Target, the HeH/LEM domain-containing protein: MAYRVKARFFDLLDNSFLYEVGDSFPRKGYEPSKERLESLLSSNNTEHKPFIEVSGNGNSLDGLKVDELKAKAAELGIELPSNAKKAEIIELLQAHI

Starting antibody Fv, numbered sequentially along each chain: VH: QVQLQESGPGLVKPSETLSLTCTVSGFSLTDNAAHWVRQAPGKGLEWLGVISIRGNTGYNTPFTSRLTISVDTSKNQFSLKLSSVTAADTAVYYCARWSKKNFDHWGQGTLVTVSS VL: EIVLTQSPDFQSVTPKEKVTITCRASQSVYDFLHWYQQKPDQSPKLLIKHASTLESGIPSRFSGSGSGTDFTLTINSLEAEDAATYYCQQLDLLPITFGQGTKLEIK

Computed backbone of the complex, before any changes:
Amino acid sequence: MAYRVKARFFDLLDNSFLYEVGDSFPRKGYEPSKERLESLLSSNNTEHKPFIEVSGNGNSLDGLKVDELKAKAAELGIELPSNAKKAEIIELLQAHI
Amino acid sequence: QVQLQESGPGLVKPSETLSLTCTVSGFSLTDNAAHWVRQAPGKGLEWLGVISIRGNTGYNTPFTSRLTISVDTSKNQFSLKLSSVTAADTAVYYCARWSKKNFDHWGQGTLVTVSS
Amino acid sequence: EIVLTQSPDFQSVTPKEKVTITCRASQSVYDFLHWYQQKPDQSPKLLIKHASTLESGIPSRFSGSGSGTDFTLTINSLEAEDAATYYCQQLDLLPITFGQGTKLEIK
């Protein structure tokens, strides 16, 4: 699941990394807990609104199986590594758009 | 071995600027965020601000108009400047490393007294 | 900001007794709460992270529990070297805030 930052914040659970409005959350290589996501999606804070919101919609690549993602890459002429993981395929597809 | 050490004048006159440097070793300020925390004599801990691994700063609300935190990565140092000090700014000032999710290393602290 | 209120402010304690210190948050901080020990003229030392995880090198007589708004630090058989001030700290949101501290002294 991908998120977009709605309000500027330092993520204390990710090495105090600064997220700016419009950034993708989480940054690559970080997997926040469910509790962390609940906290950041909550409006109970100094901004009186969530720090993040769900990004992506009905064409979310996260909902596709690996075979479906590979089929999309092939349709678009995108070369995939032979051992690509789902997340890597999604990243390559998103960079193509 | 990770170490942090605060340095700077121990006495500052009212209305002037308090200036401290934290020299770090055993890690890079491009790998860990670093924070300033202070403690007035006989009082609790007060968070002042953070500098991120990319050099971005965040400040506690009461200090946003007076506090500047900066970094010199080539010297492995980060600094604090607090302008327009009063006796209420008398405290032990700590620099601390933030490792992922917690303060894992603190400096020894330096007492700064604001007095005429 | 998230206010943390500790109880008690001060306690005079007997060695080998069980000691309980509480921390209450003004809003849920989930399990994003740490406990620190500070001895006179020393910097704070991390004891417990994420409400209940004992930091490496900390004696097993220390434990933490709780989530949401109510948290407890327990010292299960107090030793003389445990005389210190104890602080809870939330890390859910900036600004980082600390409890006001609980000072333990030995009788």
């Amino acid at each position: 699941m991908a998120y977009r930052v709605k309000a500027r914040f330092f993520d204390l659970l990710d090495n105090s990394f600064l997220y700016e409005v419009g950034d993708s959350f989480p940054r690559k290589g970080y997997e926040p807990s469910k509790e962390r996501l609940e906290s950041l999606l909550s409006s109970n804070n100094t901004e009186h609104k969530p720090f993040i919101e769900v990004s992506g919609n009905g064409n979310s690549l996260d909902g596709l199986k690996v075979d479906e993602l590979k089929a999309k890459a092939a349709e678009l002429g995108i070369e995939l590594p032979s051992n690509a993981k789902k997340a890597e395929i999604i990243e390559l597809l998103q960079a193509h758009i | 071995q990770v170490q942090l050490q605060e340095s700077g004048p121990g006495l500052v006159k009212p209305s002037e600027t308090l200036s401290l440097t934290c020299t770090v070793s055993g890690f890079s300020l491009t790998d860990n965020a670093a924070h300033w925390v202070r403690q007035a004599p006989g009082k609790g801990l007060e968070w002042l601000g953070v500098i991120s691994i990319r050099g971005n700063t965040g400040y506690n609300t009461p200090f946003t108009s007076r506090l500047t935190i900066s970094v010199d990565t080539s010297k492995n140092q980060f600094s604090l400047k607090l302008s327009s000090v009063t006796a209420a700014d008398t405290a032990v000032y700590y620099c601390a490393r933030w490792s992922k999710k917690n303060f894992d290393h603190w400096g020894q602290g330096t007492l700064v007294t604001v007095s005429s | 900001e998230i206010v943390l209120t500790q109880s008690p402010d001060f306690q005079s304690v007997t060695p080998k007794e069980k000691v309980t210190i509480t921390c209450r948050a003004s809003q849920s901080v989930y399990d994003f709460l740490h406990w620190y020990q500070q001895k006179p003229d020393q910097s704070p030392k991390l004891l417990i992270k994420h409400a209940s995880t004992l930091e490496s090198g900390i004696p097993s007589r220390f434990s933490g529990s709780g989530s949401g708004t109510d948290f407890t630090l327990t010292i299960n058989s107090l030793e003389a070297e445990d005389a210190a001030t104890y602080y809870c700290q939330q890390l859910d949101l900036l600004p980082i805030t600390f409890g006001q501290g609980t000072k333990l002294e030995i009788k």

All structures and binding outcomes here were predicted by computation, and none was measured in an experiment.

## Light-chain D92 to I

The first mutant carried D to I at position 92 of the light chain, and the modelled interaction got far weaker. In CDR-L3, the aspartate had formed a salt bridge and a backbone hydrogen bond with target R36, and a hydrogen bond with target S39. The mutant could not be placed reliably, but taking away the arginine's charged partner probably explained the loss. The starting sequence remained the working design.

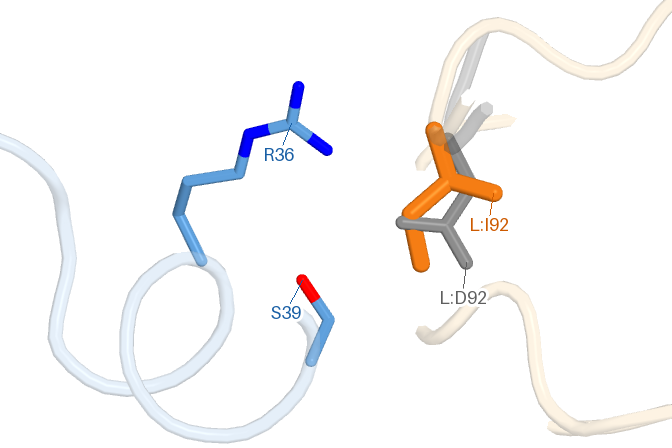
Light-chain D to I at position 92, with the old side chain in gray, the new one in orange and target R36 and S39 in blue. Here and below, any dashes link polar atoms that lie close in one sampled model; the text counts only contacts that most of the models share.

## Heavy-chain W98 to Y

W to Y at heavy-chain position 98, in CDR-H3, weakened the modelled interaction and was dropped. The tryptophan had rested against target L12 and N15 while hydrogen bonding to S16 and the L12 backbone. No trustworthy structure emerged for the mutant, so it was unclear which of these roles the smaller ring failed to fill in this background.

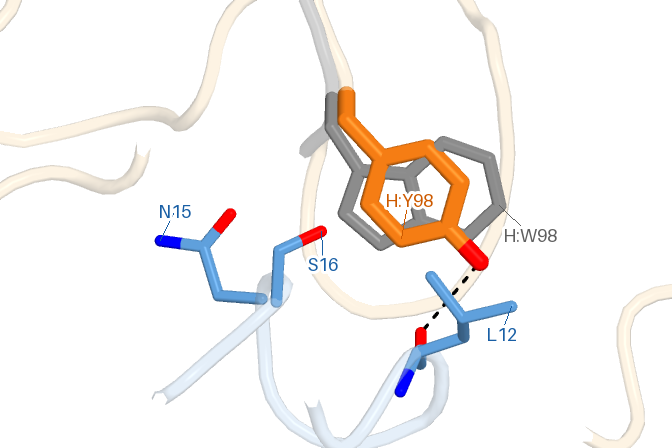
Heavy-chain W to Y at position 98, beside target L12, N15 and S16.

## Heavy-chain S52 to W

The modelled interaction became much weaker with S to W at heavy-chain position 52. This CDR-H2 serine had only grazed target F10 and S16. The mutant's placement was uncertain, though a plausible reading is that a bulky indole had no room where serine fitted. Serine was retained.

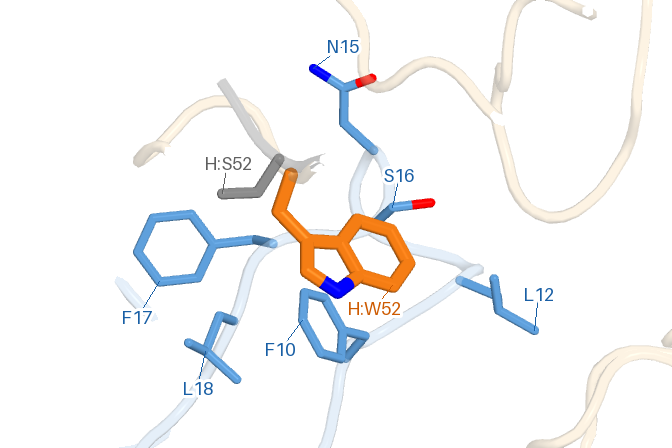
Heavy-chain S to W at position 52, overlaid on the earlier design's pose, with target F10, L12, N15, S16, F17 and L18.

## Heavy-chain N32 to T

Changing N to T at heavy-chain position 32, in CDR-H1, gave a weaker modelled interaction, so the asparagine stayed. It had made only marginal contact with target N15, and the mutant had no dependable binding geometry. The contacts did not explain the loss.

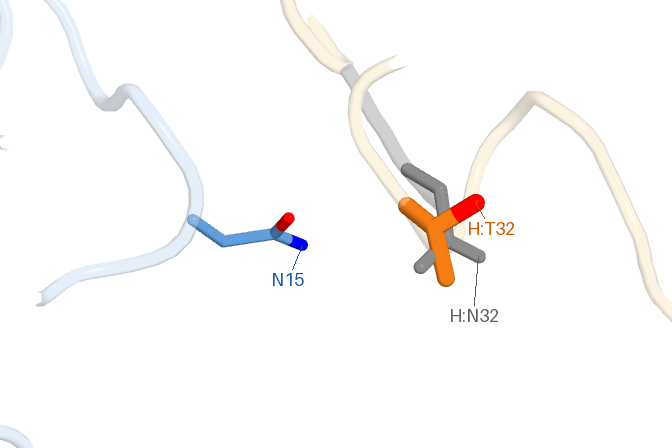
Heavy-chain N to T at position 32, near target N15.

## Light-chain D31 to S

With D to S at light-chain position 31, the modelled interaction got stronger. The CDR-L1 aspartate had made no lasting contact with the target, whereas serine hydrogen bonded to target E35 through both its side chain and its backbone. The mutation probably replaced repulsion between like charges with a hydroxyl able to donate to the glutamate. This mutant became the working design.

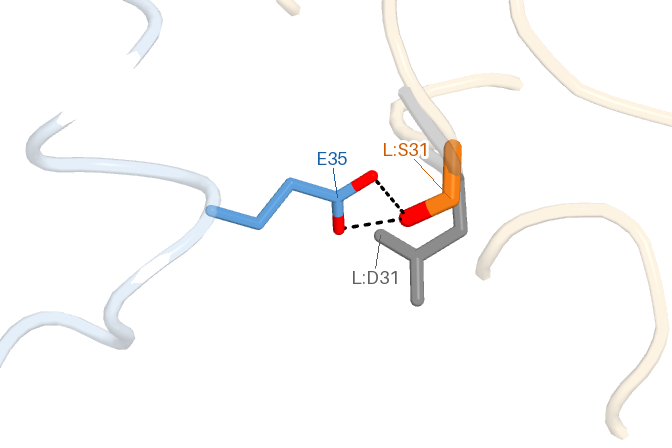
Light-chain D to S at position 31, with target E35.

## Heavy-chain K100 to G

K to G at heavy-chain position 100 strengthened the modelled interaction and was carried forward. This CDR-H3 residue hydrogen bonded to target N15 through its backbone before and after, so those bonds did not need the lysine side chain. Nearby, heavy-chain W98 settled against target S16.

Other contacts disappeared: heavy-chain D31 with target N15, heavy-chain N56 with target F10, and light-chain Q27 with the backbone of target N44. The contacts alone therefore gave no clear reason for the gain, but shedding a long, positive side chain may have helped the loop fit.

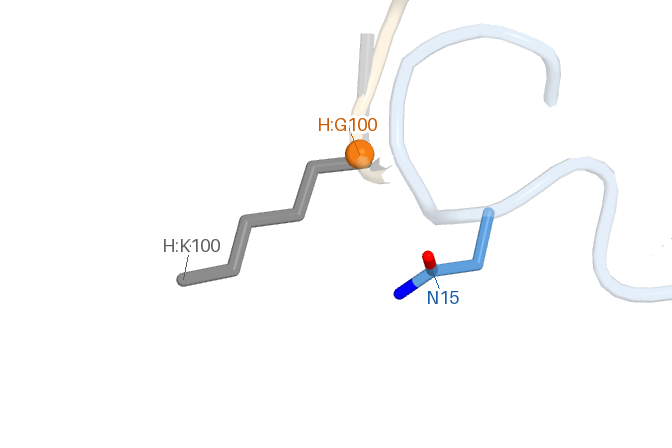
Heavy-chain K to G at position 100, next to target N15.

## Light-chain F32 to H

The mutant with F to H at light-chain position 32 had a weaker modelled interaction and was set aside. In CDR-L1, phenylalanine had lain against target L13, E35 and R36. Histidine still touched L13 and R36 but traded the packing with E35 for a hydrogen bond, and light-chain D92 regained a bond to target S39. The added polar contacts apparently did not make up for the larger, more hydrophobic ring.

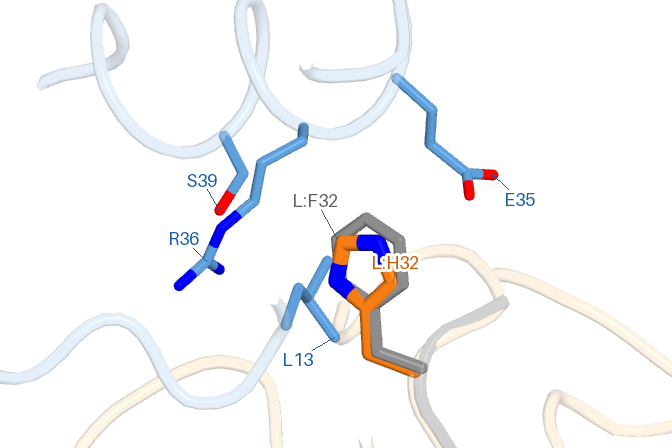
Light-chain F to H at position 32, among target L13, E35, R36 and S39.

## Heavy-chain K101 to D

A stronger modelled interaction followed from K to D at heavy-chain position 101, in CDR-H3. Both side chains leaned on target L13, but with aspartate, heavy-chain D31 recovered its backbone hydrogen bond to target N15 and heavy-chain N56 met target F10 again. No salt bridge appeared, so the reversed charge may have acted through the loop's position or longer-range electrostatics. The mutation joined the working design.

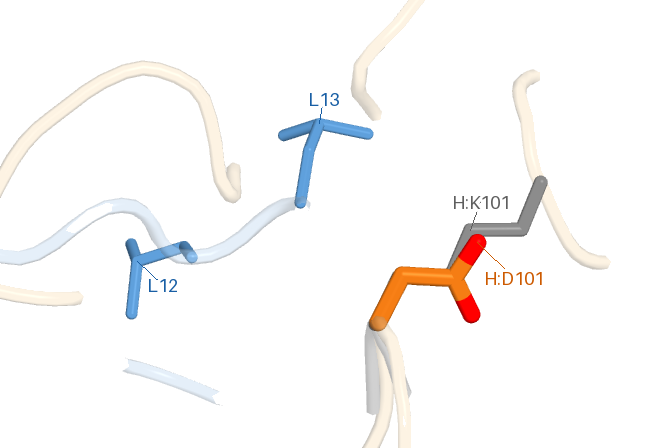
Heavy-chain K to D at position 101, with target L12 and L13.

## Light-chain L91 to I

L to I at light-chain position 91 left the modelled interaction about the same. Either isomer in CDR-L3 nestled against target L12 and L13, suggesting that this hydrophobic patch tolerated a change in branching. The contacts of heavy-chain D31 with target N15 and heavy-chain N56 with target F10 lapsed at no evident cost. Leucine was kept.

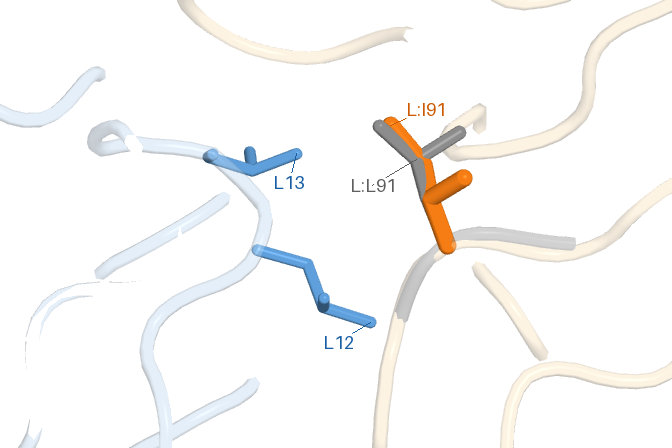
Light-chain L to I at position 91, beside target L12 and L13.

## Heavy-chain W98 to Y, revisited

Made in the updated working design, W to Y at heavy-chain position 98 had little effect on the modelled interaction. Tyrosine preserved the hydrogen bond to the backbone of target L12 and the packing against L12, N15 and S16. The hydrogen bond to target S16 went, as did the contacts of heavy-chain D31 with target N15 and heavy-chain N56 with target F10.

The same mutation had been harmful in the starting design, so the intervening mutations may have made the interface more forgiving. Tryptophan stayed in place.

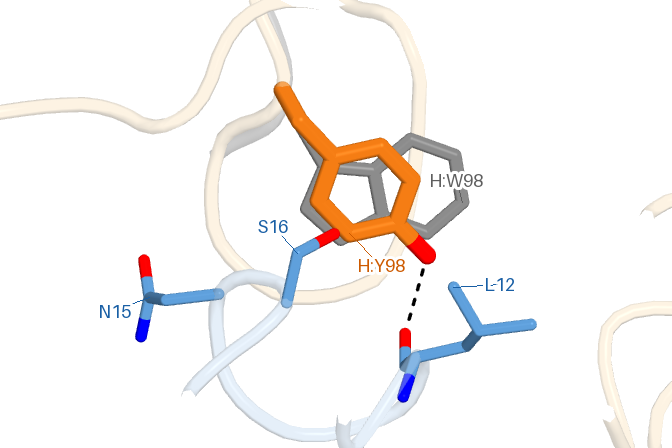
Heavy-chain W to Y at position 98, shown with target L12, N15 and S16.

## Heavy-chain R54 to D

The modelled interaction held steady after R to D at heavy-chain position 54, and the mutation was not adopted. The CDR-H2 arginine had lain against target F17, which the shorter aspartate scarcely reached. Light-chain Q27 also exchanged its contacts with target N45 and T46 for a hydrogen bond to the N44 backbone. Tolerance of a charge reversal suggested that the arginine contributed little.

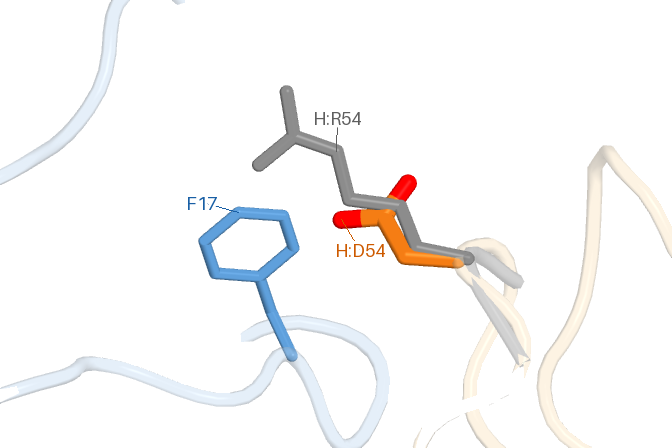
Heavy-chain R to D at position 54, near target F17.

## Heavy-chain D101 to L

D to L at heavy-chain position 101 made the modelled interaction weaker. Leucine still contacted target L13, but heavy-chain W98 lost its hydrogen bond and packing with target S16, and heavy-chain G100 lost a backbone hydrogen bond to target N15. A new bond from the backbone of heavy-chain A33 to target N15 did not compensate. Despite its hydrophobic neighbour on the target, leucine seemed to unsettle the rest of CDR-H3, and aspartate was retained.

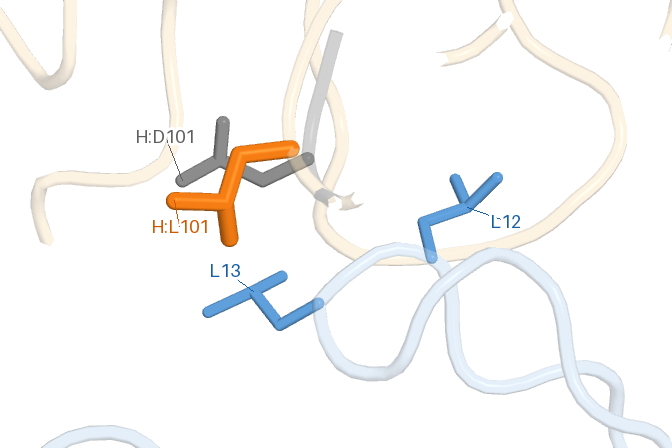
Heavy-chain D to L at position 101, alongside target L12 and L13.

## Heavy-chain D101 to E

With D to E at heavy-chain position 101, the modelled interaction was essentially unchanged. Glutamate met target L13 just as aspartate had. Taken with the poorer lysine and leucine, this suggested that negative charge mattered more here than exact length. The working design kept aspartate.

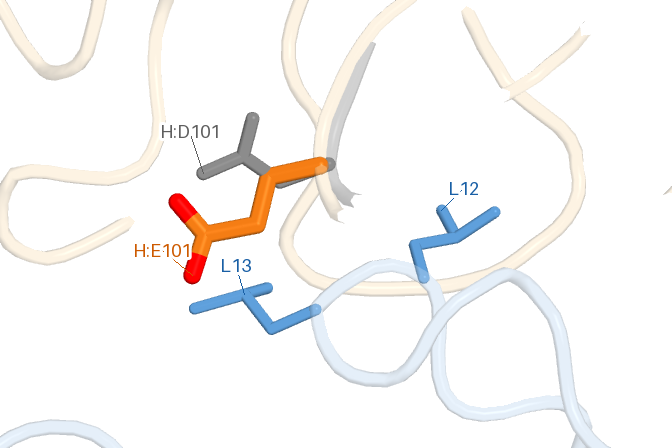
Heavy-chain D to E at position 101, with target L12 and L13.

## Heavy-chain G100 to S

G to S at heavy-chain position 100 made no appreciable difference to the modelled interaction, and glycine stayed. Serine kept the backbone-to-backbone hydrogen bond with target N15 but gave up glycine's other backbone bond to it. The backbone of heavy-chain A33 picked up a bond to N15, while heavy-chain W98 lost its packing with target S16. Since serine matched glycine and lysine had done worse, a small, uncharged residue appeared to be enough.

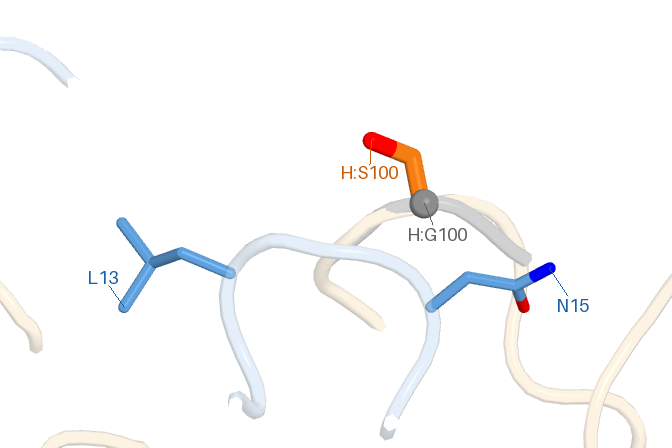
Heavy-chain G to S at position 100, near target L13 and N15.

## Light-chain S31 to T

The modelled interaction was about as strong with S to T at light-chain position 31. Threonine reproduced serine's hydrogen bonds to target E35 and added some packing against it. The shared hydroxyl was probably the useful feature, as the extra methyl group brought no clear benefit. Serine remained.

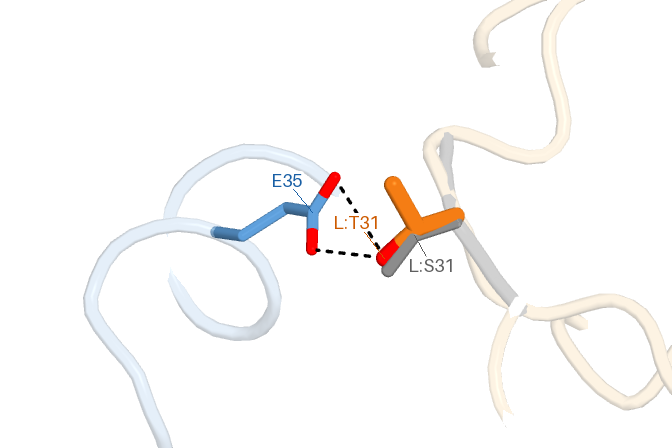
Light-chain S to T at position 31, beside target E35.

## Heavy-chain N32 to H

N to H at heavy-chain position 32 left the modelled interaction roughly where it was and was not kept. Histidine, like asparagine, only brushed target N15. The earlier loss with threonine might have reflected its branching close to the backbone, although that mutant was made in a different background.

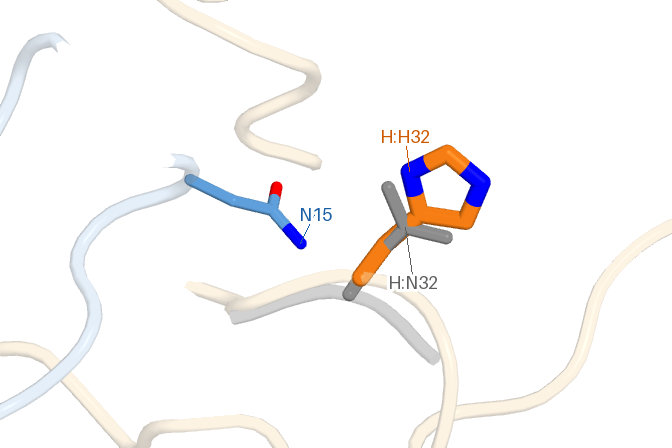
Heavy-chain N to H at position 32, with target N15.

## The final design

The best design overall combined D to S at light-chain position 31, K to G at heavy-chain position 100 and K to D at heavy-chain position 101. Its modelled interaction was far stronger than that of the starting design, and its interface was predicted with confidence.

Final sequence: VH: QVQLQESGPGLVKPSETLSLTCTVSGFSLTDNAAHWVRQAPGKGLEWLGVISIRGNTGYNTPFTSRLTISVDTSKNQFSLKLSSVTAADTAVYYCARWSGDNFDHWGQGTLVTVSS VL: EIVLTQSPDFQSVTPKEKVTITCRASQSVYSFLHWYQQKPDQSPKLLIKHASTLESGIPSRFSGSGSGTDFTLTINSLEAEDAATYYCQQLDLLPITFGQGTKLEIK

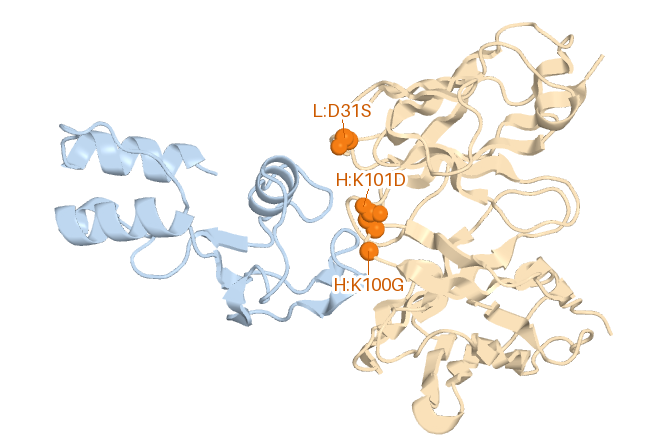
The whole final complex, with the target in pale blue, the antibody in pale orange and the side chains that differ from the start as orange spheres.

## What this target wants from a binder

The predictions favored hydrophobic cover for target F10, L12 and L13, supplied largely by light-chain L91, L94 and I96 and heavy-chain V50 and W98, together with hydrogen bonds from CDR-H3 to target N15 and S16. In that heavy-chain loop, they preferred an aromatic residue at 98, with tryptophan the safer choice across backgrounds, a small residue at 100 and an acidic one at 101. Facing the target helix that carries E35 and R36, the preferred light chain had a small hydroxyl side chain at 31, phenylalanine at 32 and aspartate at 92. Light-chain position 91 accepted leucine or isoleucine, and heavy-chain position 54 accepted either charge.

The largest predicted losses came from isoleucine at light-chain 92 and tryptophan at heavy-chain 52. The predictions also argued against aspartate at 31 and histidine at 32 in the light chain, and against threonine at 32, lysine at 100, and lysine or leucine at 101 in the heavy chain.